# Nanobody mutations at the surface of a DNA-binding protein

The nanobody covers a surface of its target, a DNA-binding protein, where strands and loops present an aromatic and methionine-containing patch alongside lysines and an aspartate. All structures and effects on binding described here come from computation, not experiment.

Target sequence: MAEIISSVTPWSDISMKSYQWLDECLQKQPSTEKEFQSAWQAYKYLICGKMYAYIGIDDRNGRPIITLKLEPAFSDMLRSKYEDIVPGYYMNKLHWSTVYLDGNVPQDVLADIVYASYKLVRSSLSKKVQQEILKK

Starting binder sequence: QVQLVESGGGLVQPGGSLRLSCAASGSISSFFVVGWYRQAPGEQRESVASMTGGGRTYYADSVKGRFTISRDNAKNTVALQMNSLKPEDTAVYYCHATRLRDDRFYHYWGQGTQVTVSS

Modelled complex:
């Protein structure tokens, strides 16, 4: 276990119930590991030690977010269509995008974004590891 | 390679104050999160206070209102001001930082500094 969970977790207990469907969508991606990070109060979703998404709070405005790694062209298209999708603030802005969860992005679009993010990061793993994951 | 070195620990009476400092060999503005953990004998290491790159802070319930985390990017330091200290705050305090590189989180720890609160 990488970190001890803080006694103050204002996001993890209350907010995750509102986004249980999204948490389930992420955890359905093969070999996904979920980890709570007390140091910045967010749930990370990783494959083989690489994070592809996290759910937390935007430090600047307090809004609930999911931040995901995405191909730049796909991310550009999403941001042109949805005002609630913005570049990631603390991440490489070319590759990371933030979706405001209290906004207007449809659930099925967000599910597509999750899958795209998962595939992108999975593709960065060795061919052997990818084959092991895909044997399911 | 990132090195973190703590200082400022010591013995203090209940109700007293201490200021811990952590010097980093790399730029602290590049870290995803910086902060402090503590570990008392026989206990698991626990998060005490942390600060994101954007300046949002988090505190354990047991220290809220008594401890304040701060950073100085120019001096490459992270500090923990500890006021109204109690015997239960006795522990080794560790500076901690995380960096995100190639989608992996890398964790860096100092060697720790002892804080003892007793009469």
């Amino acid at each position: 276990m990488a970190e001890i969970i803080s006694s103050v977790t204002p996001w993890s207990d209350i907010s995750m119930k509102s986004y249980q469907w999204l948490d389930e969508c992420l955890q359905k991606q093969p070999s996904t590991e979920k980890e709570f990070q007390s140091a910045w109060q967010a749930y990370k979703y990783l494959i083989c030690g690489k994070m592809y998404a996290y759910i937390g709070i935007d430090d600047r405005n307090g809004r609930p977010i999911i931040t995901l790694k995405l191909e730049p062209a796909f991310s550009d298209m999403l941001r042109s269509k949805y005002e609630d999708i913005v570049p990631g603030y603390y991440m490489n802005k070319l590759h990371w995008s933030t979706v405001y969860l209290d906004g207007n992005v449809p659930q099925d679009v967000l599910a597509d974004i999750v899958y795209a993010s998962y595939k992108l990061v999975r593709s960065s793993l060795s061919k052997k590891v990818q084959q092991e994951i895909l044997k399911k | 390679q990132v090195q973190l070195v703590e200082s400022g620990g010591g013995l203090v009476q209940p109700g007293g104050s201490l200021r811990l400092s952590c010097a980093a060999s790399g730029s602290i503005s590049s870290f995803f999160v910086v902060g402090w953990y503590r570990q008392a004998p026989g206990e698991q290491r626990e998060s005490v206070a942390s600060m994101t790159g954007g300046g949002r802070t988090y505190y354990a319930d047991s220290v809220k209102g008594r401890f304040t985390i701060s950073r100085d990017n120019a001096k490459n330091t992270v500090a923990l001001q500890m006021n109204s200290l109690k015997p239960e705050d006795t522990a080794v305090y560790y500076c901690h930082a995380t960096r995100l590189r190639d989608d992996r989180f890398y964790h860096y720890w100092g060697q720790g500094t002892q804080v003892t609160v007793s009469s």

Numbering is sequential along each chain and follows no antibody scheme. Initially, binder F32 and V33 in CDR1 lie against target W40, CDR2 reaches target A39 and D59, and CDR3 runs along target C48 to M51. Each variant is compared with the parent sequence, meaning the best design up to that point.

## 1. F32Y

The F32Y variant's affinity is estimated to be far below that of the parent sequence. Binder F32, in CDR1, rests against target W40 and M91, whereas the tyrosine variant cannot be placed reliably. The added hydroxyl may be costly to bury in this largely nonpolar site. The binder keeps F32.

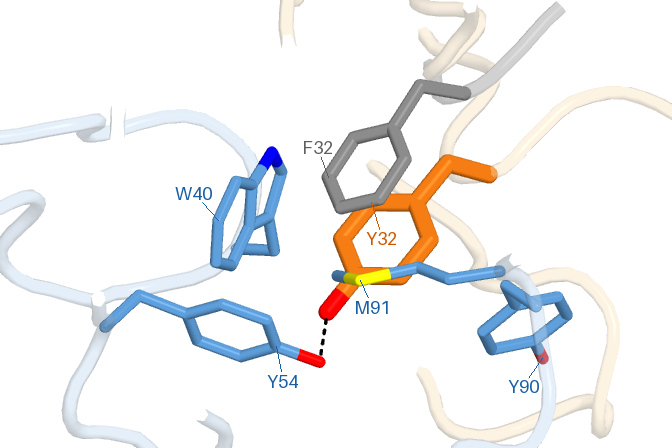
F32Y beside target W40, Y54, Y90 and M91, with the old side chain gray, the new one orange and target residues blue. Dashes in these pictures mark polar contacts in a single prediction; the text counts only contacts that most of the models share.

## 2. R56T

When R56T is introduced into CDR2, predicted affinity falls sharply. Binder R56 lies against target D59, and with threonine the model finds no dependable binding arrangement. A short, neutral side chain probably lacks the reach and charge that suit this acidic neighbour. The mutation is discarded.

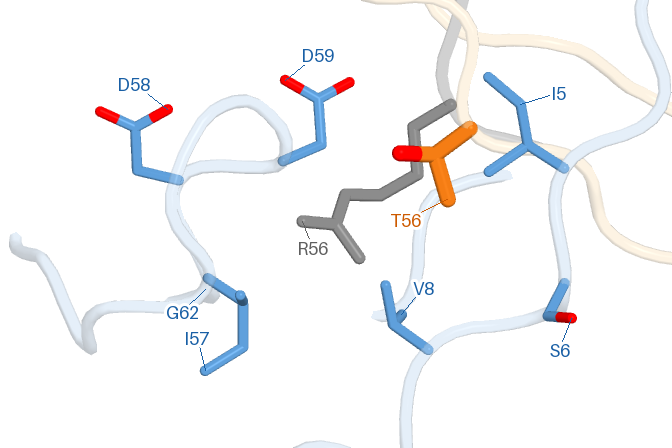
R56T with nearby target residues, including I57, D58 and D59.

## 3. F105M

The F105M variant is expected to associate with the target less readily than the parent sequence. In CDR3, the F105 ring nestles against target W40, K44 and M51. Methionine preserves hydrophobicity but leaves the binder's placement uncertain, suggesting that a flat, rigid ring fits better than a flexible chain. The binder retains F105.

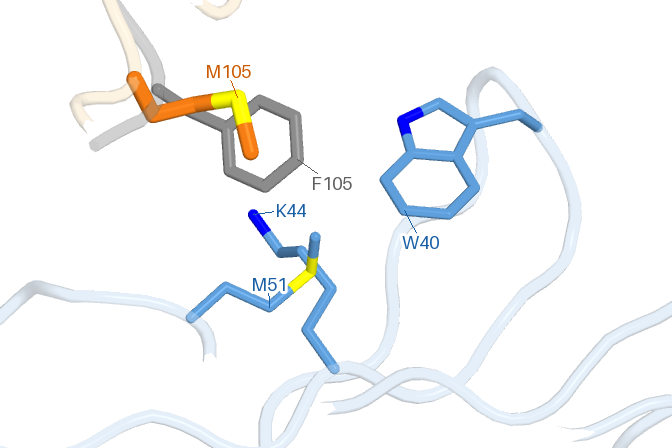
F105M overlaid on the parent pose, with target W40, K44 and M51.

## 4. F32I and D103E

After F32I and D103E, the modelled interface is much less stable, and no convincing complex emerges. In the parent, binder F32 touches target W40 and M91, while D103 in CDR3 forms a salt bridge with target K69 and a backbone hydrogen bond with target M51. Either losing the ring or lengthening the acid could be responsible. Neither mutation is kept.

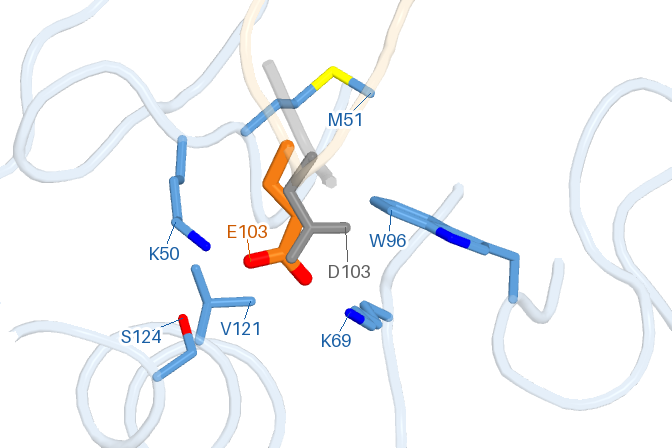
D103E overlaid on the parent pose, with target residues including K50, M51 and K69.

## 5. V33I and D102E

Predicted affinity for the variant combining V33I and D102E drops steeply. Binder V33 sits against target A39 and W40, and binder D102, in CDR3, pairs with target K50. Both mutations preserve chemistry while adding a carbon, yet the variant has no well-defined placement. The fit may be tight at either site. The parent sequence stands.

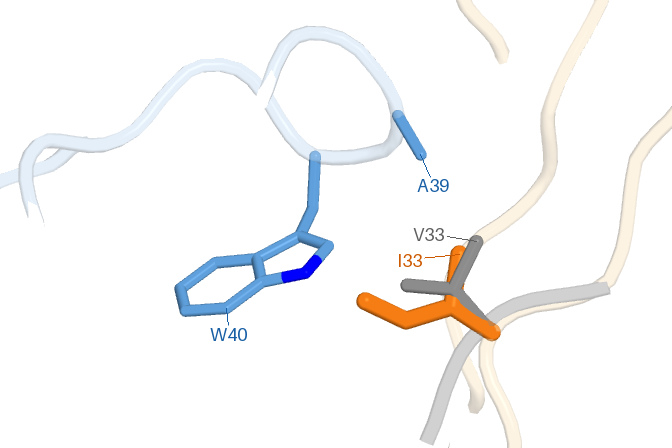
V33I superimposed on the parent pose, beside target A39 and W40.

## 6. Y58I

Y58I modifies CDR2, and computed affinity rises. Binder Y58 touches target A39, W40 and Q41 and hydrogen-bonds to the W40 backbone. Isoleucine keeps the packing with target W40 and Q41, the binder shifts, and its R56 takes over bonding to that backbone. The smaller side chain may let the loop settle more favorably. Y58I is carried forward.

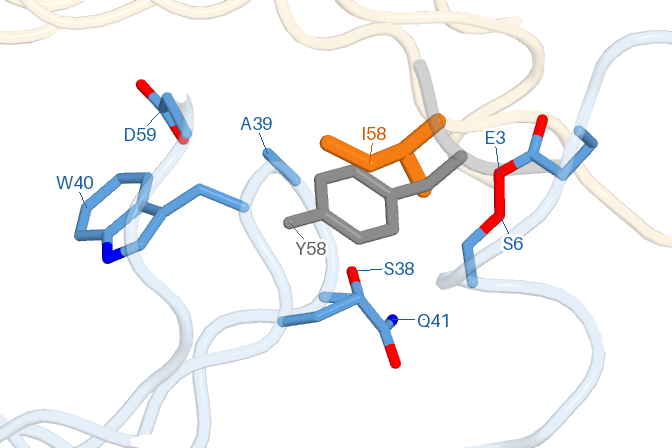
Y58I with target residues including A39, W40 and Q41.

## 7. F32W and F105R

With F32W and F105R together, affinity is estimated to be much lower than that of the parent sequence. In the parent, binder F32 now contacts target W40 and Y90, while binder F105 still meets target W40, K44 and M51. The variant yields no reliable complex. Tryptophan adds bulk and arginine brings positive charge near a target lysine, but this variant alone cannot separate their effects. The pair is discarded.

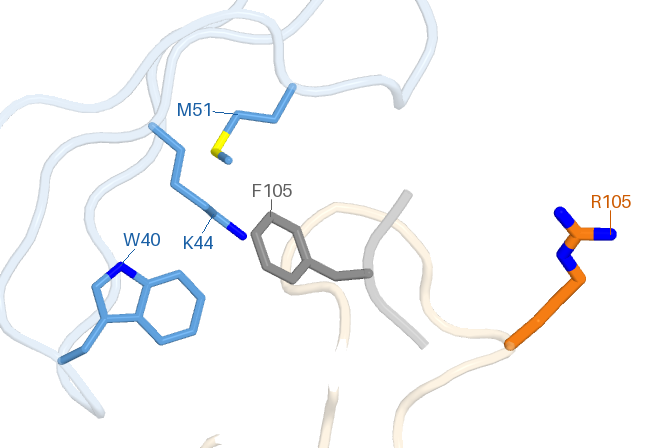
F105R overlaid on the parent pose, with target W40, K44 and M51.

## 8. F32W

When F32W is introduced alone, predicted affinity rises. Tryptophan preserves the phenylalanine's contacts with target W40 and Y90 and also reaches target Y54 and M91, so its larger ring plausibly fills the aromatic patch more completely. This points to F105R as the likely liability in the preceding variant. F32W joins Y58I in the parent sequence.

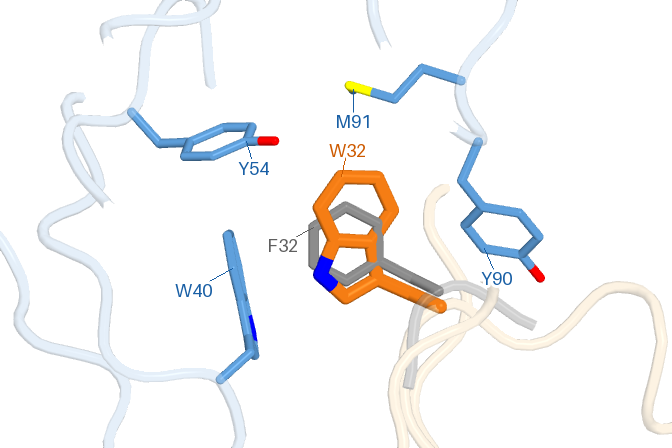
F32W among target W40, Y54, Y90 and M91.

## 9. R104S

The R104S variant is predicted to bind far less readily than the parent sequence. Binder R104, in CDR3, hydrogen-bonds to the backbone of target C48 and lies along target K50. Serine is probably too short for either role, and the binder's position becomes uncertain. Arginine is retained.

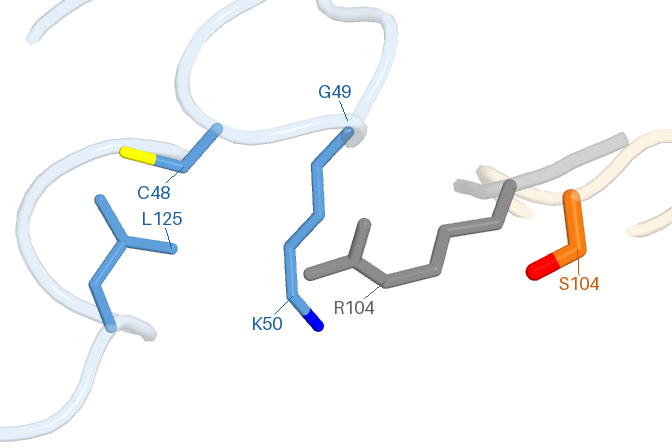
R104S near target C48, G49, K50 and L125.

## 10. T52S

The interface after T52S, in CDR2, is modelled as much less stable. Serine keeps the threonine's hydrogen bond to target D59, but the binder shifts: its R56 loses the bond to the target W40 backbone, while its L100 gains contact with target M91. The threonine methyl may help position the loop, although these contacts do not fully explain so large a decline. T52S is not kept.

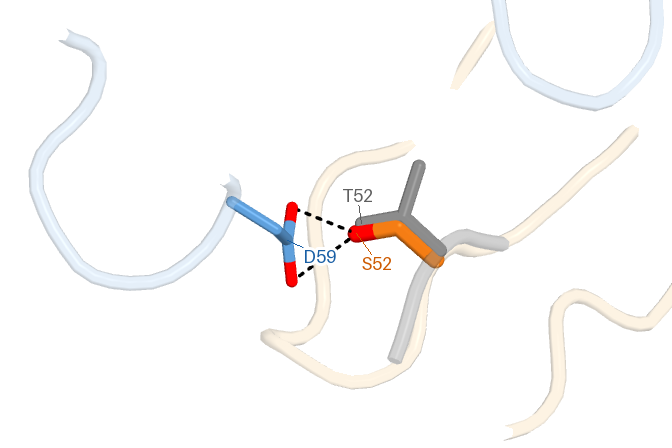
T52S beside target D59, with the parent binder laid onto the new pose.

## 11. F31L

Predicted affinity for the F31L variant goes down substantially. Binder F31, in CDR1, has no persistent target contact, whereas leucine meets target Y89 and Y90. The binder moves, bringing its T98 and L100 against target W40 but pulling its W32 away from target W40, Y54 and Y90. The new packing apparently fails to compensate for the displaced tryptophan. The binder keeps F31.

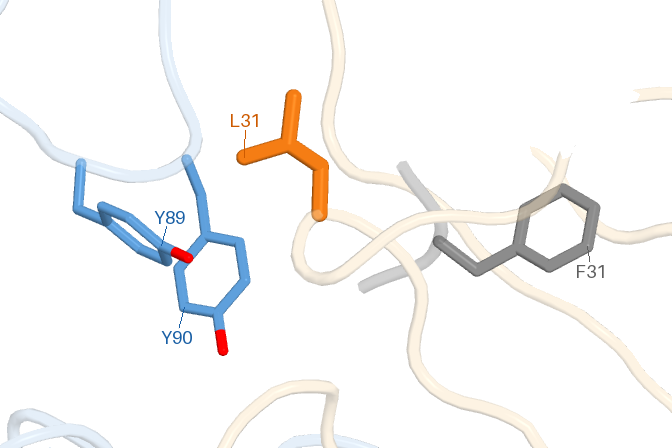
F31L beside target Y89 and Y90, with the parent binder laid onto the new pose.

## 12. I58Y

I58Y restores the original CDR2 tyrosine, and computed affinity falls a long way. Binder I58 contacts target Q41 in the parent, while the revertant cannot be placed with confidence. Tyrosine is accommodated in the starting design, so its bulk may be harder to fit once the binder carries W32. Isoleucine stays.

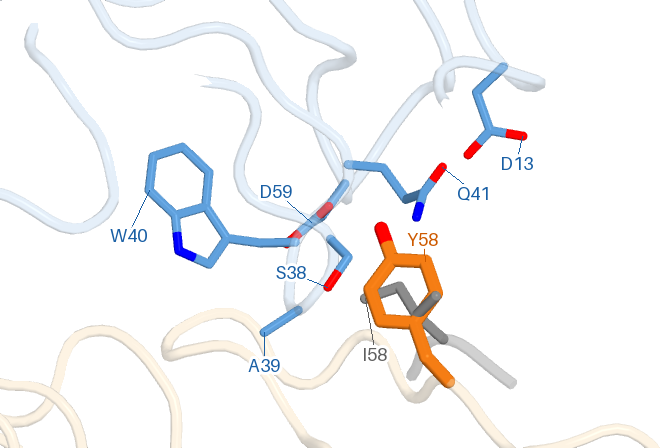
I58Y with target residues including S38, A39, W40 and Q41.

## 13. F31N

The F31N variant's estimated affinity is far below that of the parent sequence. No dependable complex forms in the model, and lost contacts cannot explain this, since binder F31 makes no lasting ones with the target. Together with F31L, the result suggests that the ring supports the shape of CDR1. The parent sequence is unchanged.

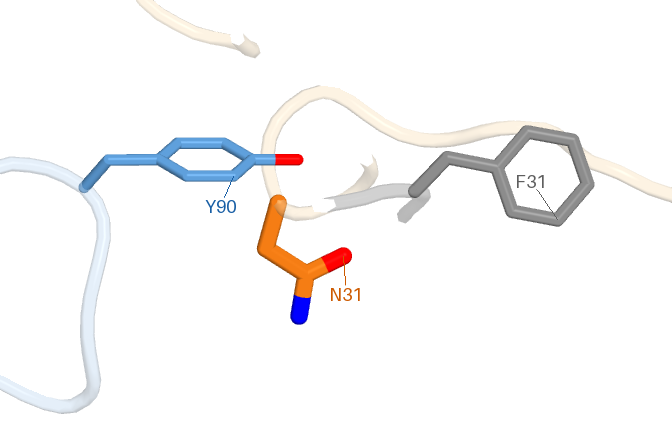
F31N superimposed on the parent pose, near target Y90.

## 14. T52R and T98Q

When T52R and T98Q enter the binder together, predicted affinity increases. Binder R52 replaces the threonine's hydrogen bond to target D59 with a salt bridge and also lies against target W40 and Y90. In CDR3, Q98 hydrogen-bonds to target W40, where threonine has no consistent contact. Binder I58 regains contact with target W40, while binder R56 loses its bond to that residue's backbone. Both longer side chains plausibly help, but neither can be credited separately. Both are carried forward.

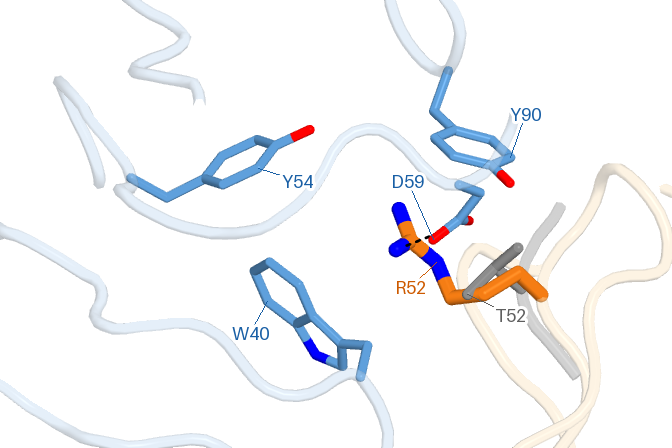
T52R among target W40, Y54, D59 and Y90.

## 15. D103L

The D103L variant is expected to associate much less readily than the parent sequence. Leucine preserves the backbone hydrogen bond with target M51 and adds packing against target W96 and V121, but forfeits the salt bridge to target K69. Beside target K50 and K69, negative charge appears to matter more than extra nonpolar contact. The binder retains D103.

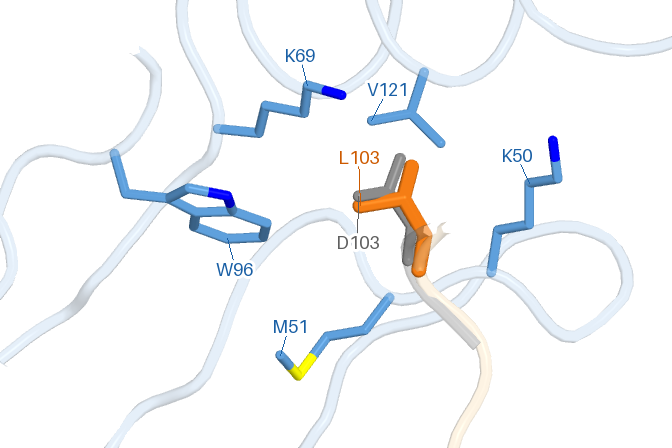
D103L with target K50, M51, K69, W96 and V121.

## 16. D103N

After D103N, the interface is predicted to be less stable. Asparagine resembles aspartate in shape and hydrogen-bonds to target K69 and the M51 backbone, but cannot form the salt bridge. Elsewhere, binder L100 gains contact with target M91, and the positive charge of binder R104 comes close to target K50. The milder decline than with leucine suggests that hydrogen bonds partly substitute for charge. Aspartate stays.

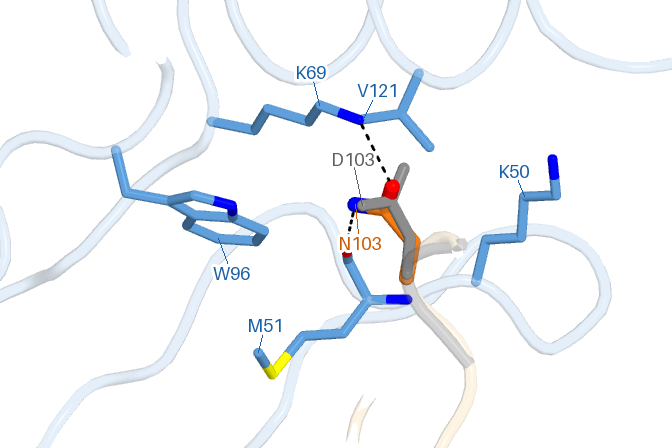
D103N with target K50, M51, K69, W96 and V121.

## 17. S50F and F105I

Predicted affinity for the variant carrying S50F and F105I drops sharply. In CDR2, F50 still touches target A39 but lacks the serine's hydrogen bond to its backbone. Binder I105 keeps target W40 and K44 but loses M51. The binder shifts, and despite new contacts from its R52 and L100, its W32 leaves target Y54 and Y90 and its framework Y37 loses a hydrogen bond to target Q37. Either mutation could drive this rearrangement, and neither is kept.

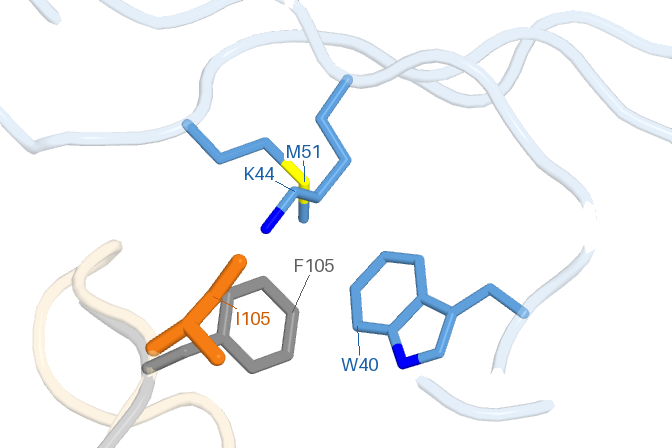
F105I beside target W40, K44 and M51.

## The resulting design and the target's preferences

The best design overall is variant 14, which carries F32W, T52R, Y58I and T98Q. Its interface is modelled with confidence, and its predicted binding is far better than that of the starting design.

Final binder sequence: QVQLVESGGGLVQPGGSLRLSCAASGSISSFWVVGWYRQAPGEQRESVASMRGGGRTIYADSVKGRFTISRDNAKNTVALQMNSLKPEDTAVYYCHAQRLRDDRFYHYWGQGTQVTVSS

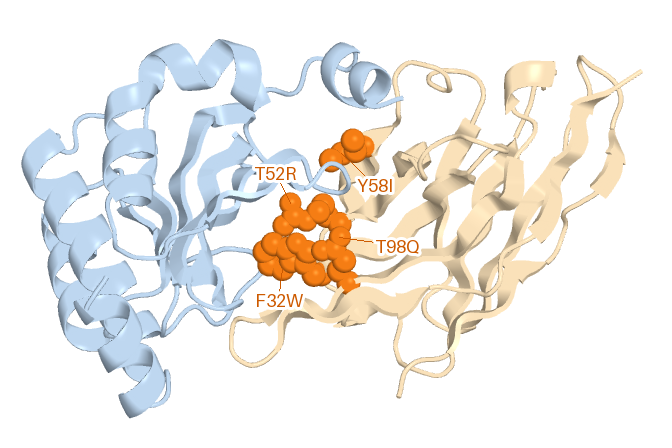
The whole final complex, with the target pale blue, the binder pale orange and side chains that differ from the start as orange spheres.

The predictions favor a binder that surrounds target W40 with well-fitted hydrophobic side chains: tryptophan at position 32, isoleucine at 58 and phenylalanine at 105, with V33 alongside. They also favor binder R52 and Q98, tested only as a pair, which supply a salt bridge to target D59 and a hydrogen bond to target W40.

Near target K50 and K69, the favored design is acidic, with the clearest evidence for aspartate at binder position 103. It also keeps binder R104 bonded to the target backbone, R56 beside target D59, and F31 as a probable loop support.

The predictions argue against neutralizing binder D103, shortening R56 or R104, placing tyrosine at 32, or removing the rings at 31 and 105. Extra contacts appear to be a poor trade when they cost a salt bridge or displace binder W32 from the target's aromatic patch.